# A nanobody against a bacterial PPC domain protein

The surface covered by this nanobody lay on a bacterial PPC domain-containing protein. It spanned a helix bearing glutamates and arginines, several strands with aromatic and polar side chains, and the neighbouring loops.

Target sequence: MEYKRFGQKIILRLNPGEEVTECIREVCRTEKVALGEVSGLGAACEVELGVFDTTQKKYYGKSFKGIYEIASLTGNITQQGENPYLHLHMVIGNPLDGECHGGHLNRAVISATAEIFITVIDGTAGRRMSETIGLNLIEFPQA

Starting nanobody: QVQLVESGGGLVQPGRSLRLSCAASGYTLRYQLLAWYRQAPGKQRELVASIDSKVYTDYADSVKGRFTISRDNGKNTVYLQMNSLKPEDTAVYYCNVAEIDYWGQGTQVTVSS

This is the structural model for those sequences.
Amino acid sequence: MEYKRFGQKIILRLNPGEEVTECIREVCRTEKVALGEVSGLGAACEVELGVFDTTQKKYYGKSFKGIYEIASLTGNITQQGENPYLHLHMVIGNPLDGECHGGHLNRAVISATAEIFITVIDGTAGRRMSETIGLNLIEFPQA
Amino acid sequence: QVQLVESGGGLVQPGRSLRLSCAASGYTLRYQLLAWYRQAPGKQRELVASIDSKVYTDYADSVKGRFTISRDNGKNTVYLQMNSLKPEDTAVYYCNVAEIDYWGQGTQVTVSS
Repeated sequence: MEYKRFGQKIILRLNPGEEVTECIREVCRTEKVALGEVSGLGAACEVELGVFDTTQKKYYGKSFKGIYEIASLTGNITQQGENPYLHLHMVIGNPLDGECHGGHLNRAVISATAEIFITVIDGTAGRRMSETIGLNLIEFPQA
Repeated sequence: QVQLVESGGGLVQPGRSLRLSCAASGYTLRYQLLAWYRQAPGKQRELVASIDSKVYTDYADSVKGRFTISRDNGKNTVYLQMNSLKPEDTAVYYCNVAEIDYWGQGTQVTVSS
């Protein structure tokens, strides 16, 4: 992976065999990104996507292996304690067979390249477990 | 379906050790940020330790130097080694895959004479 920072923007270029979430987290640690937005595109050979069923309180994941375009990568970066907390969604597709899949991103292994922009926001936002909802919600800093 | 199963809790005397395990099925932990939380009666869940895929760790101040989080990607498992246990460590301990907000059922740790 290579990356470069241009003010509030960080641009990543991932290599074959690299994983999207791991690369983003590494850049966030190195560049001390506490709050930001993610957008990107590329090509992947192995992707796991999922959906959380709030009624059953269960995560349902599915793995896709093959030739995929990353048509959309979007999400945000907050903090849970001292660690970057990634919330990413992805849409993958293959126009040769009409496949199209979208969901919560667990992992995506790059086959050729991925080009990812991180927009850094000055400030912090955390995550707090809501016992009522059962999810780690964005927690805004005190004024 | 994702399942996270914690084990290794129990009743122990102060100063002793326990090792907690959390095994995942239906989900690959290899690339994920993993965490242990604990919840004492009447308290909110609190972060105890976290570990990312590059083995970068973070610890709550109250456990730093006593607890060690680790992972075994081959076994799809995360561990919490708890040394020098104190009565204030008494809680239900939960493993968590942070970025999908999935939780195990918890394992009780009780530290008393």

All structures and binding outcomes here were computed, not measured. Residues are numbered sequentially along each chain, not by an antibody scheme.

In the starting model, CDR1 met target E19, N106 and R107. CDR2 faced target E22, R25 and R29 on the helix and the loop around N83, while CDR3 lay across target Y59, Y85, H104 and L135. Each step made one or more swaps in the parent, the best design up to that point.

## 1. S50→H and Y102→P

Basically, S50→H with Y102→P pushed predicted binding sharply downward. In the parent, binder S50 hydrogen-bonded to target N83, and binder Y102 rested against target K58 and Y59. The variant could not be placed reliably, so its contacts were unknown and neither swap could be singled out.

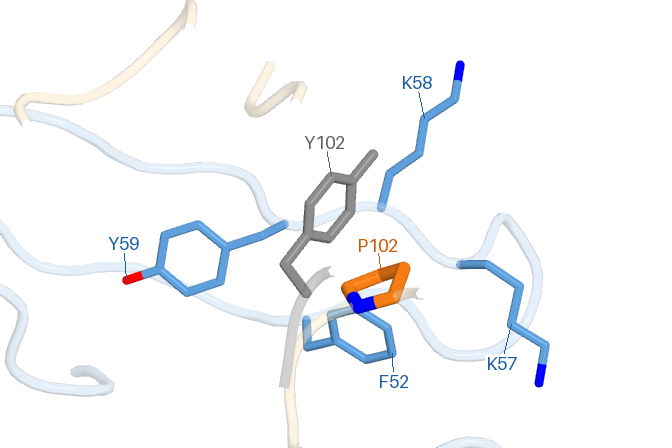
Y102→P laid onto the parent's pose, with the old side chain gray, the new one orange, and target F52, K57, K58 and Y59 blue. Each close-up shows one of several predicted models, with close polar atoms joined by dashes; the text goes by what most predictions agree on, which may be fewer bonds.

## 2. S50→M, S53→K and Y102→W

Against the parent, the variant with S50→M, S53→K and Y102→W lost on predicted affinity. The two CDR2 serines had hydrogen-bonded to target N83 and E22, and the tyrosine had touched target K58 and Y59. All three replacements were larger, but without a trustworthy pose, crowding remained a guess.

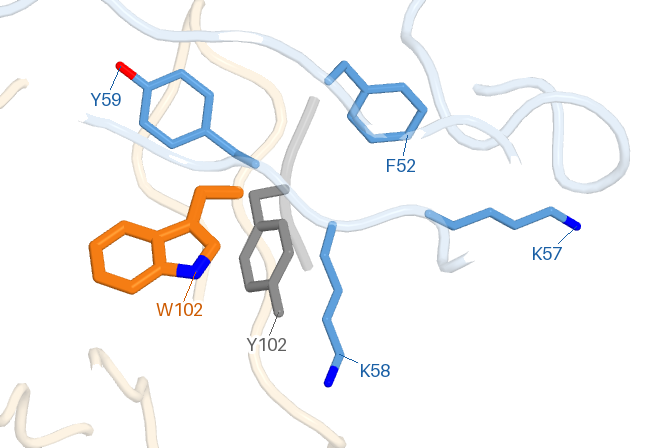
Y102→W beside target F52, K57, K58 and Y59.

## 3. D101→P

With D101→P, the binder's predicted affinity rose, and the variant became the parent. The CDR3 aspartate had hydrogen-bonded to target Y85 and N136. Proline gave up those bonds, kept contact with target L135 and reached target F52 and Y59, while binder Y37 picked up a bond to target N136. A compact nonpolar ring probably suited these hydrophobic neighbours better than a charge, and it may also have stiffened the loop.

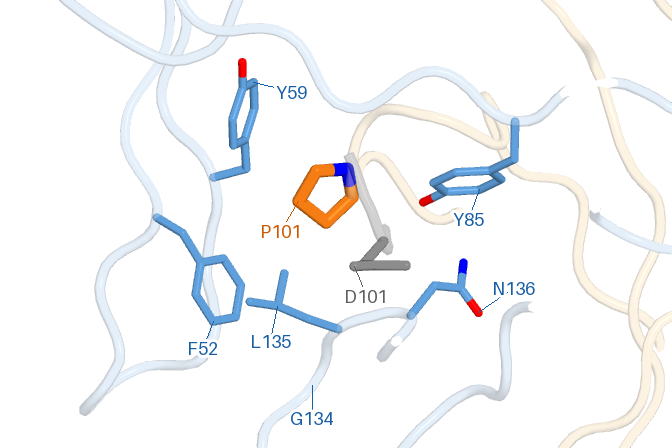
D101→P among target F52, Y59, Y85, L135 and N136.

## 4. Q32→N and L33→E

In the variant with Q32→N and L33→E, modelled recognition of the target was far poorer. Binder Q32 in CDR1 had bonded to the backbone of target N106, a residue the shorter asparagine only grazed. Binder E33 kept leucine's contact with target N83 and added salt bridges to target R25 and R29. Those attractive pairings did not explain the result, although binder A98 did lose its backbone bond to target Y85.

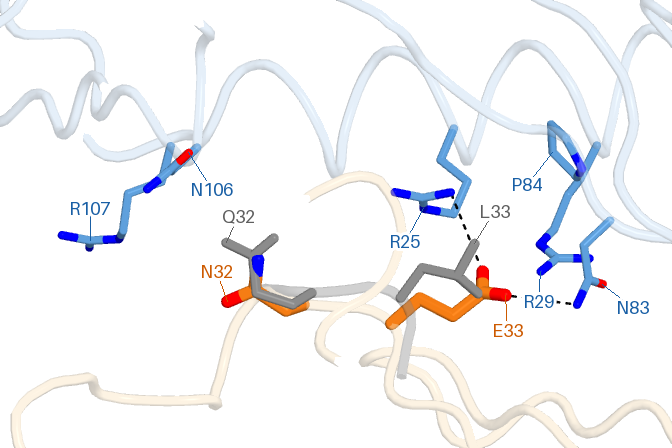
Q32→N and L33→E with target R25, R29, N83 and N106.

## 5. S50→Y and Y56→Q

The variant with S50→Y and Y56→Q was predicted to perform far worse than the parent. Binder Y50 traded serine's hydrogen bond to target N83 for one to R29, while binder Q56 hardly reached that arginine, against which the old ring had lain. The framework also lost contacts with target N136 and E131, suggesting a disturbance beyond CDR2.

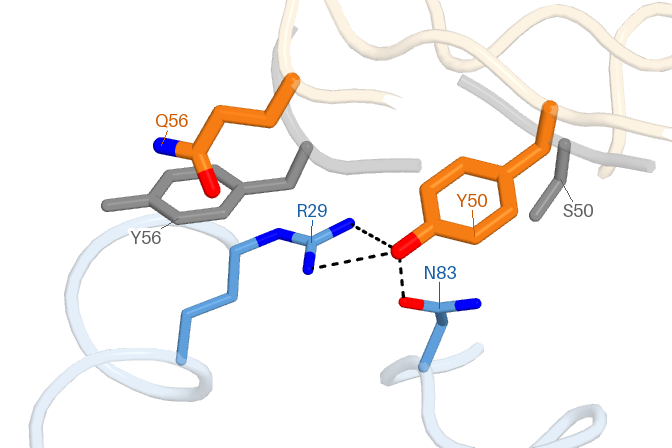
S50→Y and Y56→Q near target R29 and N83.

## 6. I100→R

When I100→R was made, computed binding went down steeply. Isoleucine had nestled against target Y59 and N106. Arginine kept both contacts and added hydrogen bonds to target Y59 and the backbone of L105, but CDR1 and CDR2 lost some packing. The cost of partly burying a long, charged side chain may have outweighed the new bonds.

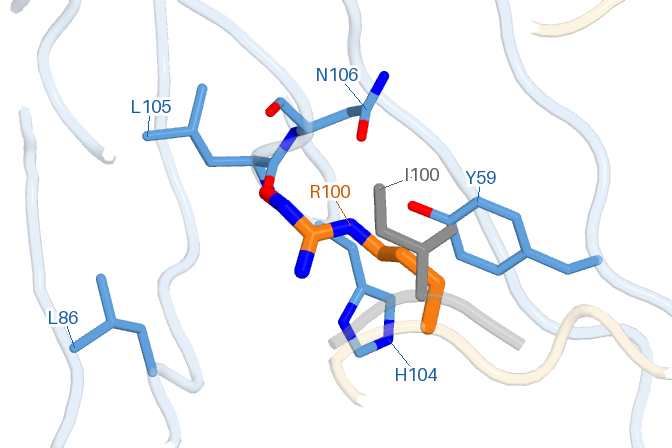
I100→R with target Y59, H104, L105 and N106.

## 7. Q32→D and L33→K

Together, Q32→D and L33→K pushed predicted binding upward, and both joined P101 in the parent. Binder D32 exchanged glutamine's bond to the target N106 backbone for a salt bridge with target R107, which also gained hydrogen bonds from binder Y27 and T28. Binder K33 left target N83, bonded to the backbone of target P84 and lay along target R25 despite their like charges. Better engagement of R107 plausibly helped, though neither swap was tested alone.

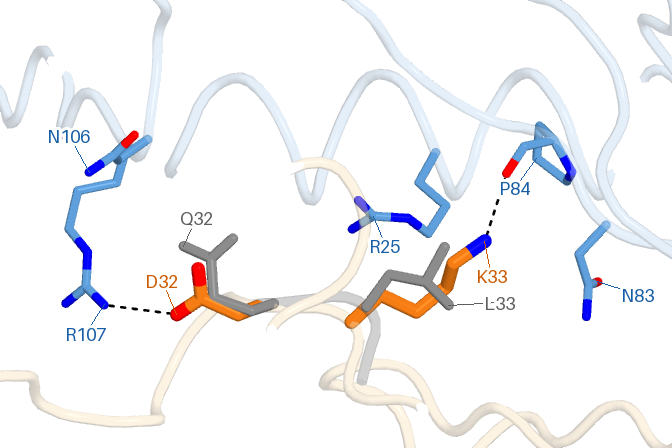
Q32→D and L33→K with target R25, N83, P84, N106 and R107.

## 8. Y27→Q, S53→K and I100→L

Against the parent, the variant with Y27→Q, S53→K and I100→L lost heavily on predicted affinity. Binder Y27 had touched target E48 and bonded to R107, whereas glutamine found no lasting partner. Binder K53 replaced serine's hydrogen bond to target E22 with a salt bridge, and binder L100 kept isoleucine's packing. Binder T28 and D32 also lost their bonds to target R107, making a loosened CDR1 a likely cause.

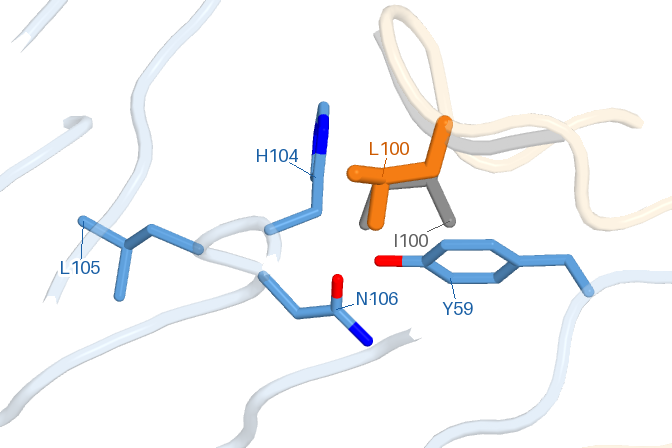
I100→L with target Y59, H104, L105 and N106.

## 9. D52→F

With D52→F, modelled affinity fell a long way. The CDR2 aspartate had sat against target R25, and the variant yielded no dependable pose. A bulky, uncharged ring presumably fitted poorly beside the helix arginines, or altered the shape of CDR2.

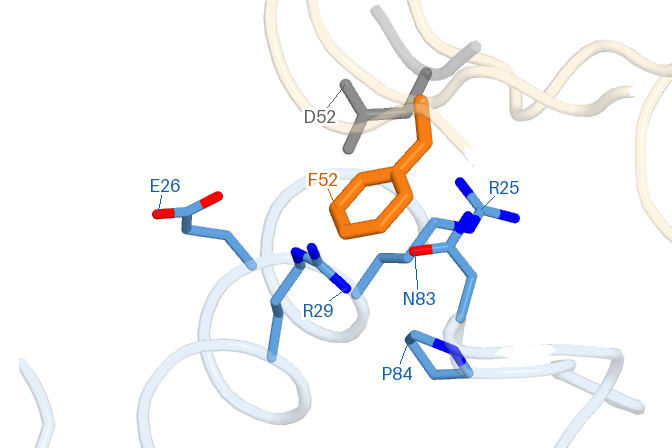
D52→F near target R25, E26, R29, N83 and P84.

## 10. Y27→H and Y31→K

In the variant with Y27→H and Y31→K, predicted recognition was much poorer. Binder H27 hydrogen-bonded to target E48 but lacked tyrosine's bond to R107. Binder Y31 had covered target E19, R107 and V109, whereas lysine merely brushed the area, despite the nearby glutamates. As in step 8, binder T28 and D32 lost their bonds to target R107, hinting that the rings helped seat CDR1.

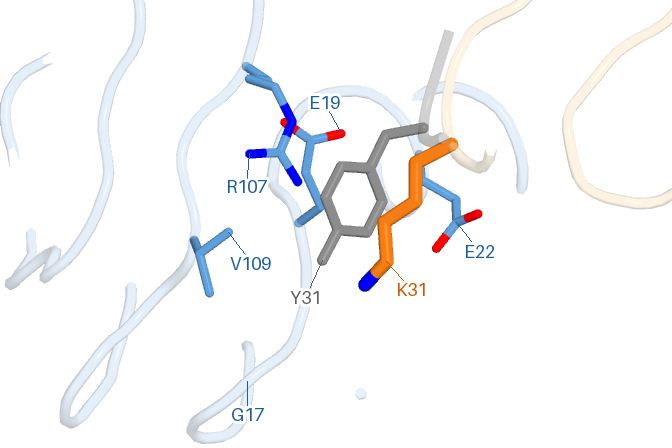
Y31→K with target G17, E19, E22, R107 and V109.

## 11. D32→W, D58→N and Y102→F

The variant with D32→W, D58→N and Y102→F performed far worse than the parent in the predictions, and its placement was uncertain. Tryptophan could not keep the salt bridge to target R107, and phenylalanine lacked the hydroxyl that had probably bonded to the backbone of target G61. Binder D58 had bonded to the backbone of target E82. Any of the three swaps could have contributed.

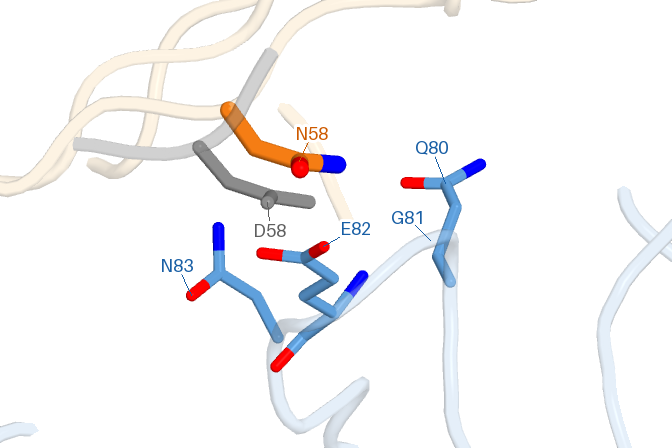
D58→N beside target Q80, G81, E82 and N83.

## 12. A98→N, E99→D and I100→L

When A98→N, E99→D and I100→L were made, computed binding went up, and all three were carried forward. Binder A98 had lacked a stable contact, but asparagine hydrogen-bonded to target T21, R25 and N106. Binder D99 gave up glutamate's salt bridge to target R25 while staying with Y85 and L86. Leucine lay against target Y59 and N106, as isoleucine had. The new polar network may have driven the gain, but its share was not isolated.

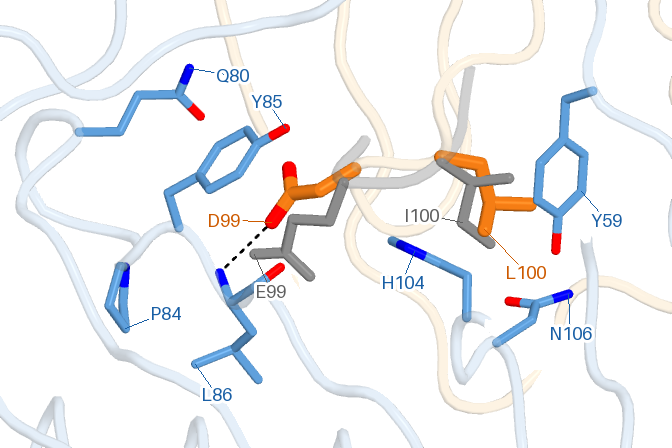
E99→D and I100→L with target Y59, Y85, L86, H104 and N106.

## 13. S53→N and L100→K

Basically, S53→N with L100→K drove predicted binding far downward. Serine had bonded to target E22, and leucine had covered target Y59 and N106. No reliable complex emerged, but the result echoed step 6 and fitted the idea that binder position 100 tolerated positive charge poorly.

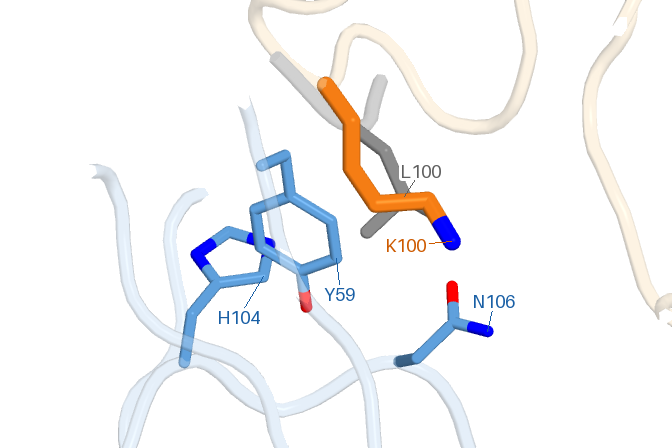
L100→K near target Y59, H104 and N106.

## 14. D32→Y and L100→F

Against the parent, the variant with D32→Y and L100→F lost by a wide margin on computed affinity. Tyrosine removed the charge that had paired with target R107, and phenylalanine added bulk where leucine had met target Y59 and N106. The model settled on no convincing arrangement, and the two effects could not be separated.

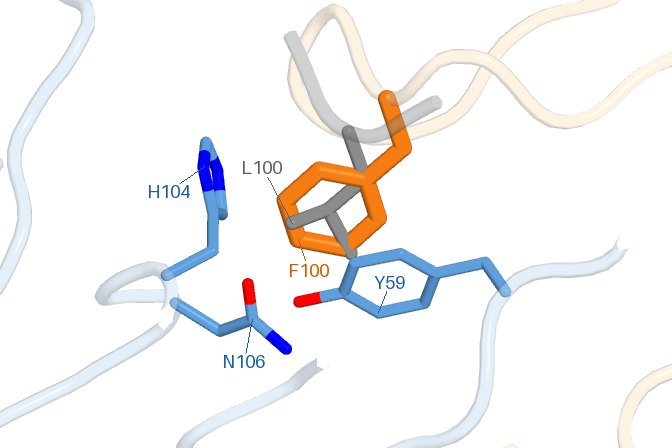
L100→F near target Y59, H104 and N106.

## 15. P101→W

With P101→W, predicted affinity fell sharply. Proline had fitted against target F52, Y59 and L135. Tryptophan kept only Y59 of these and spread over target E48, L49, G50, H104 and N106. Binder Q1 lost its hold on target Y59 through G61, and binder L100 now reached target M129. The large ring appeared to have shifted the binder into a less favorable position.

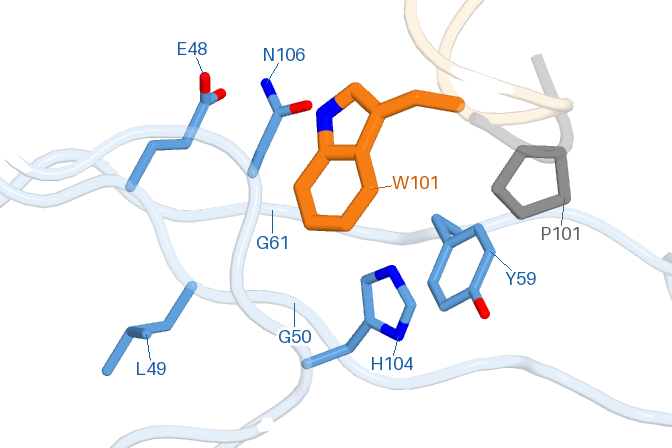
P101→W, with the parent laid onto the new pose, among target E48, L49, G50, Y59, H104 and N106.

## The resulting design

The best design came from step 12 and was predicted to bind far better than the start. It carried Q32→D, L33→K, A98→N, E99→D, I100→L and D101→P.

Final nanobody: QVQLVESGGGLVQPGRSLRLSCAASGYTLRYDKLAWYRQAPGKQRELVASIDSKVYTDYADSVKGRFTISRDNGKNTVYLQMNSLKPEDTAVYYCNVNDLPYWGQGTQVTVSS

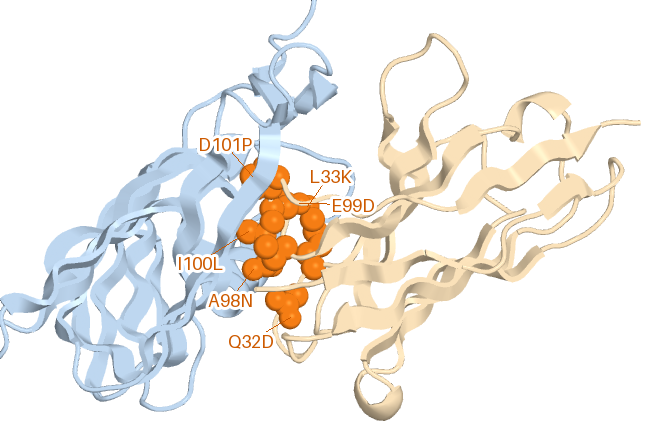
The whole final complex, with the target pale blue, the binder pale orange and the side chains that differ from the start as orange spheres.

## What this target wants from a binder

Around target Y59, the predictions favored modest nonpolar side chains in CDR3: proline at binder position 101, the only gain traced to a single swap, and leucine or isoleucine at 100. Beside these, they favored binder N98 and D99, introduced together with L100, for hydrogen bonds to target T21, R25, N106, Y85 and L86.

In CDR1, they favored surrounding target R107 with tyrosines at binder positions 27 and 31 and an aspartate at 32, accompanied by lysine at 33. In CDR2, they favored keeping the small polar S50, D52 and S53, although only position 52 was tested alone.

The clearest things to avoid were arginine at binder position 100 and large aromatics at 52 or 101. Replacing the CDR1 tyrosines, D32 or Y102, or enlarging the CDR2 serines, also accompanied predicted losses, but always alongside other swaps. Added contacts were a poor guide by themselves, since several variants gained salt bridges or hydrogen bonds and were still predicted to bind much worse.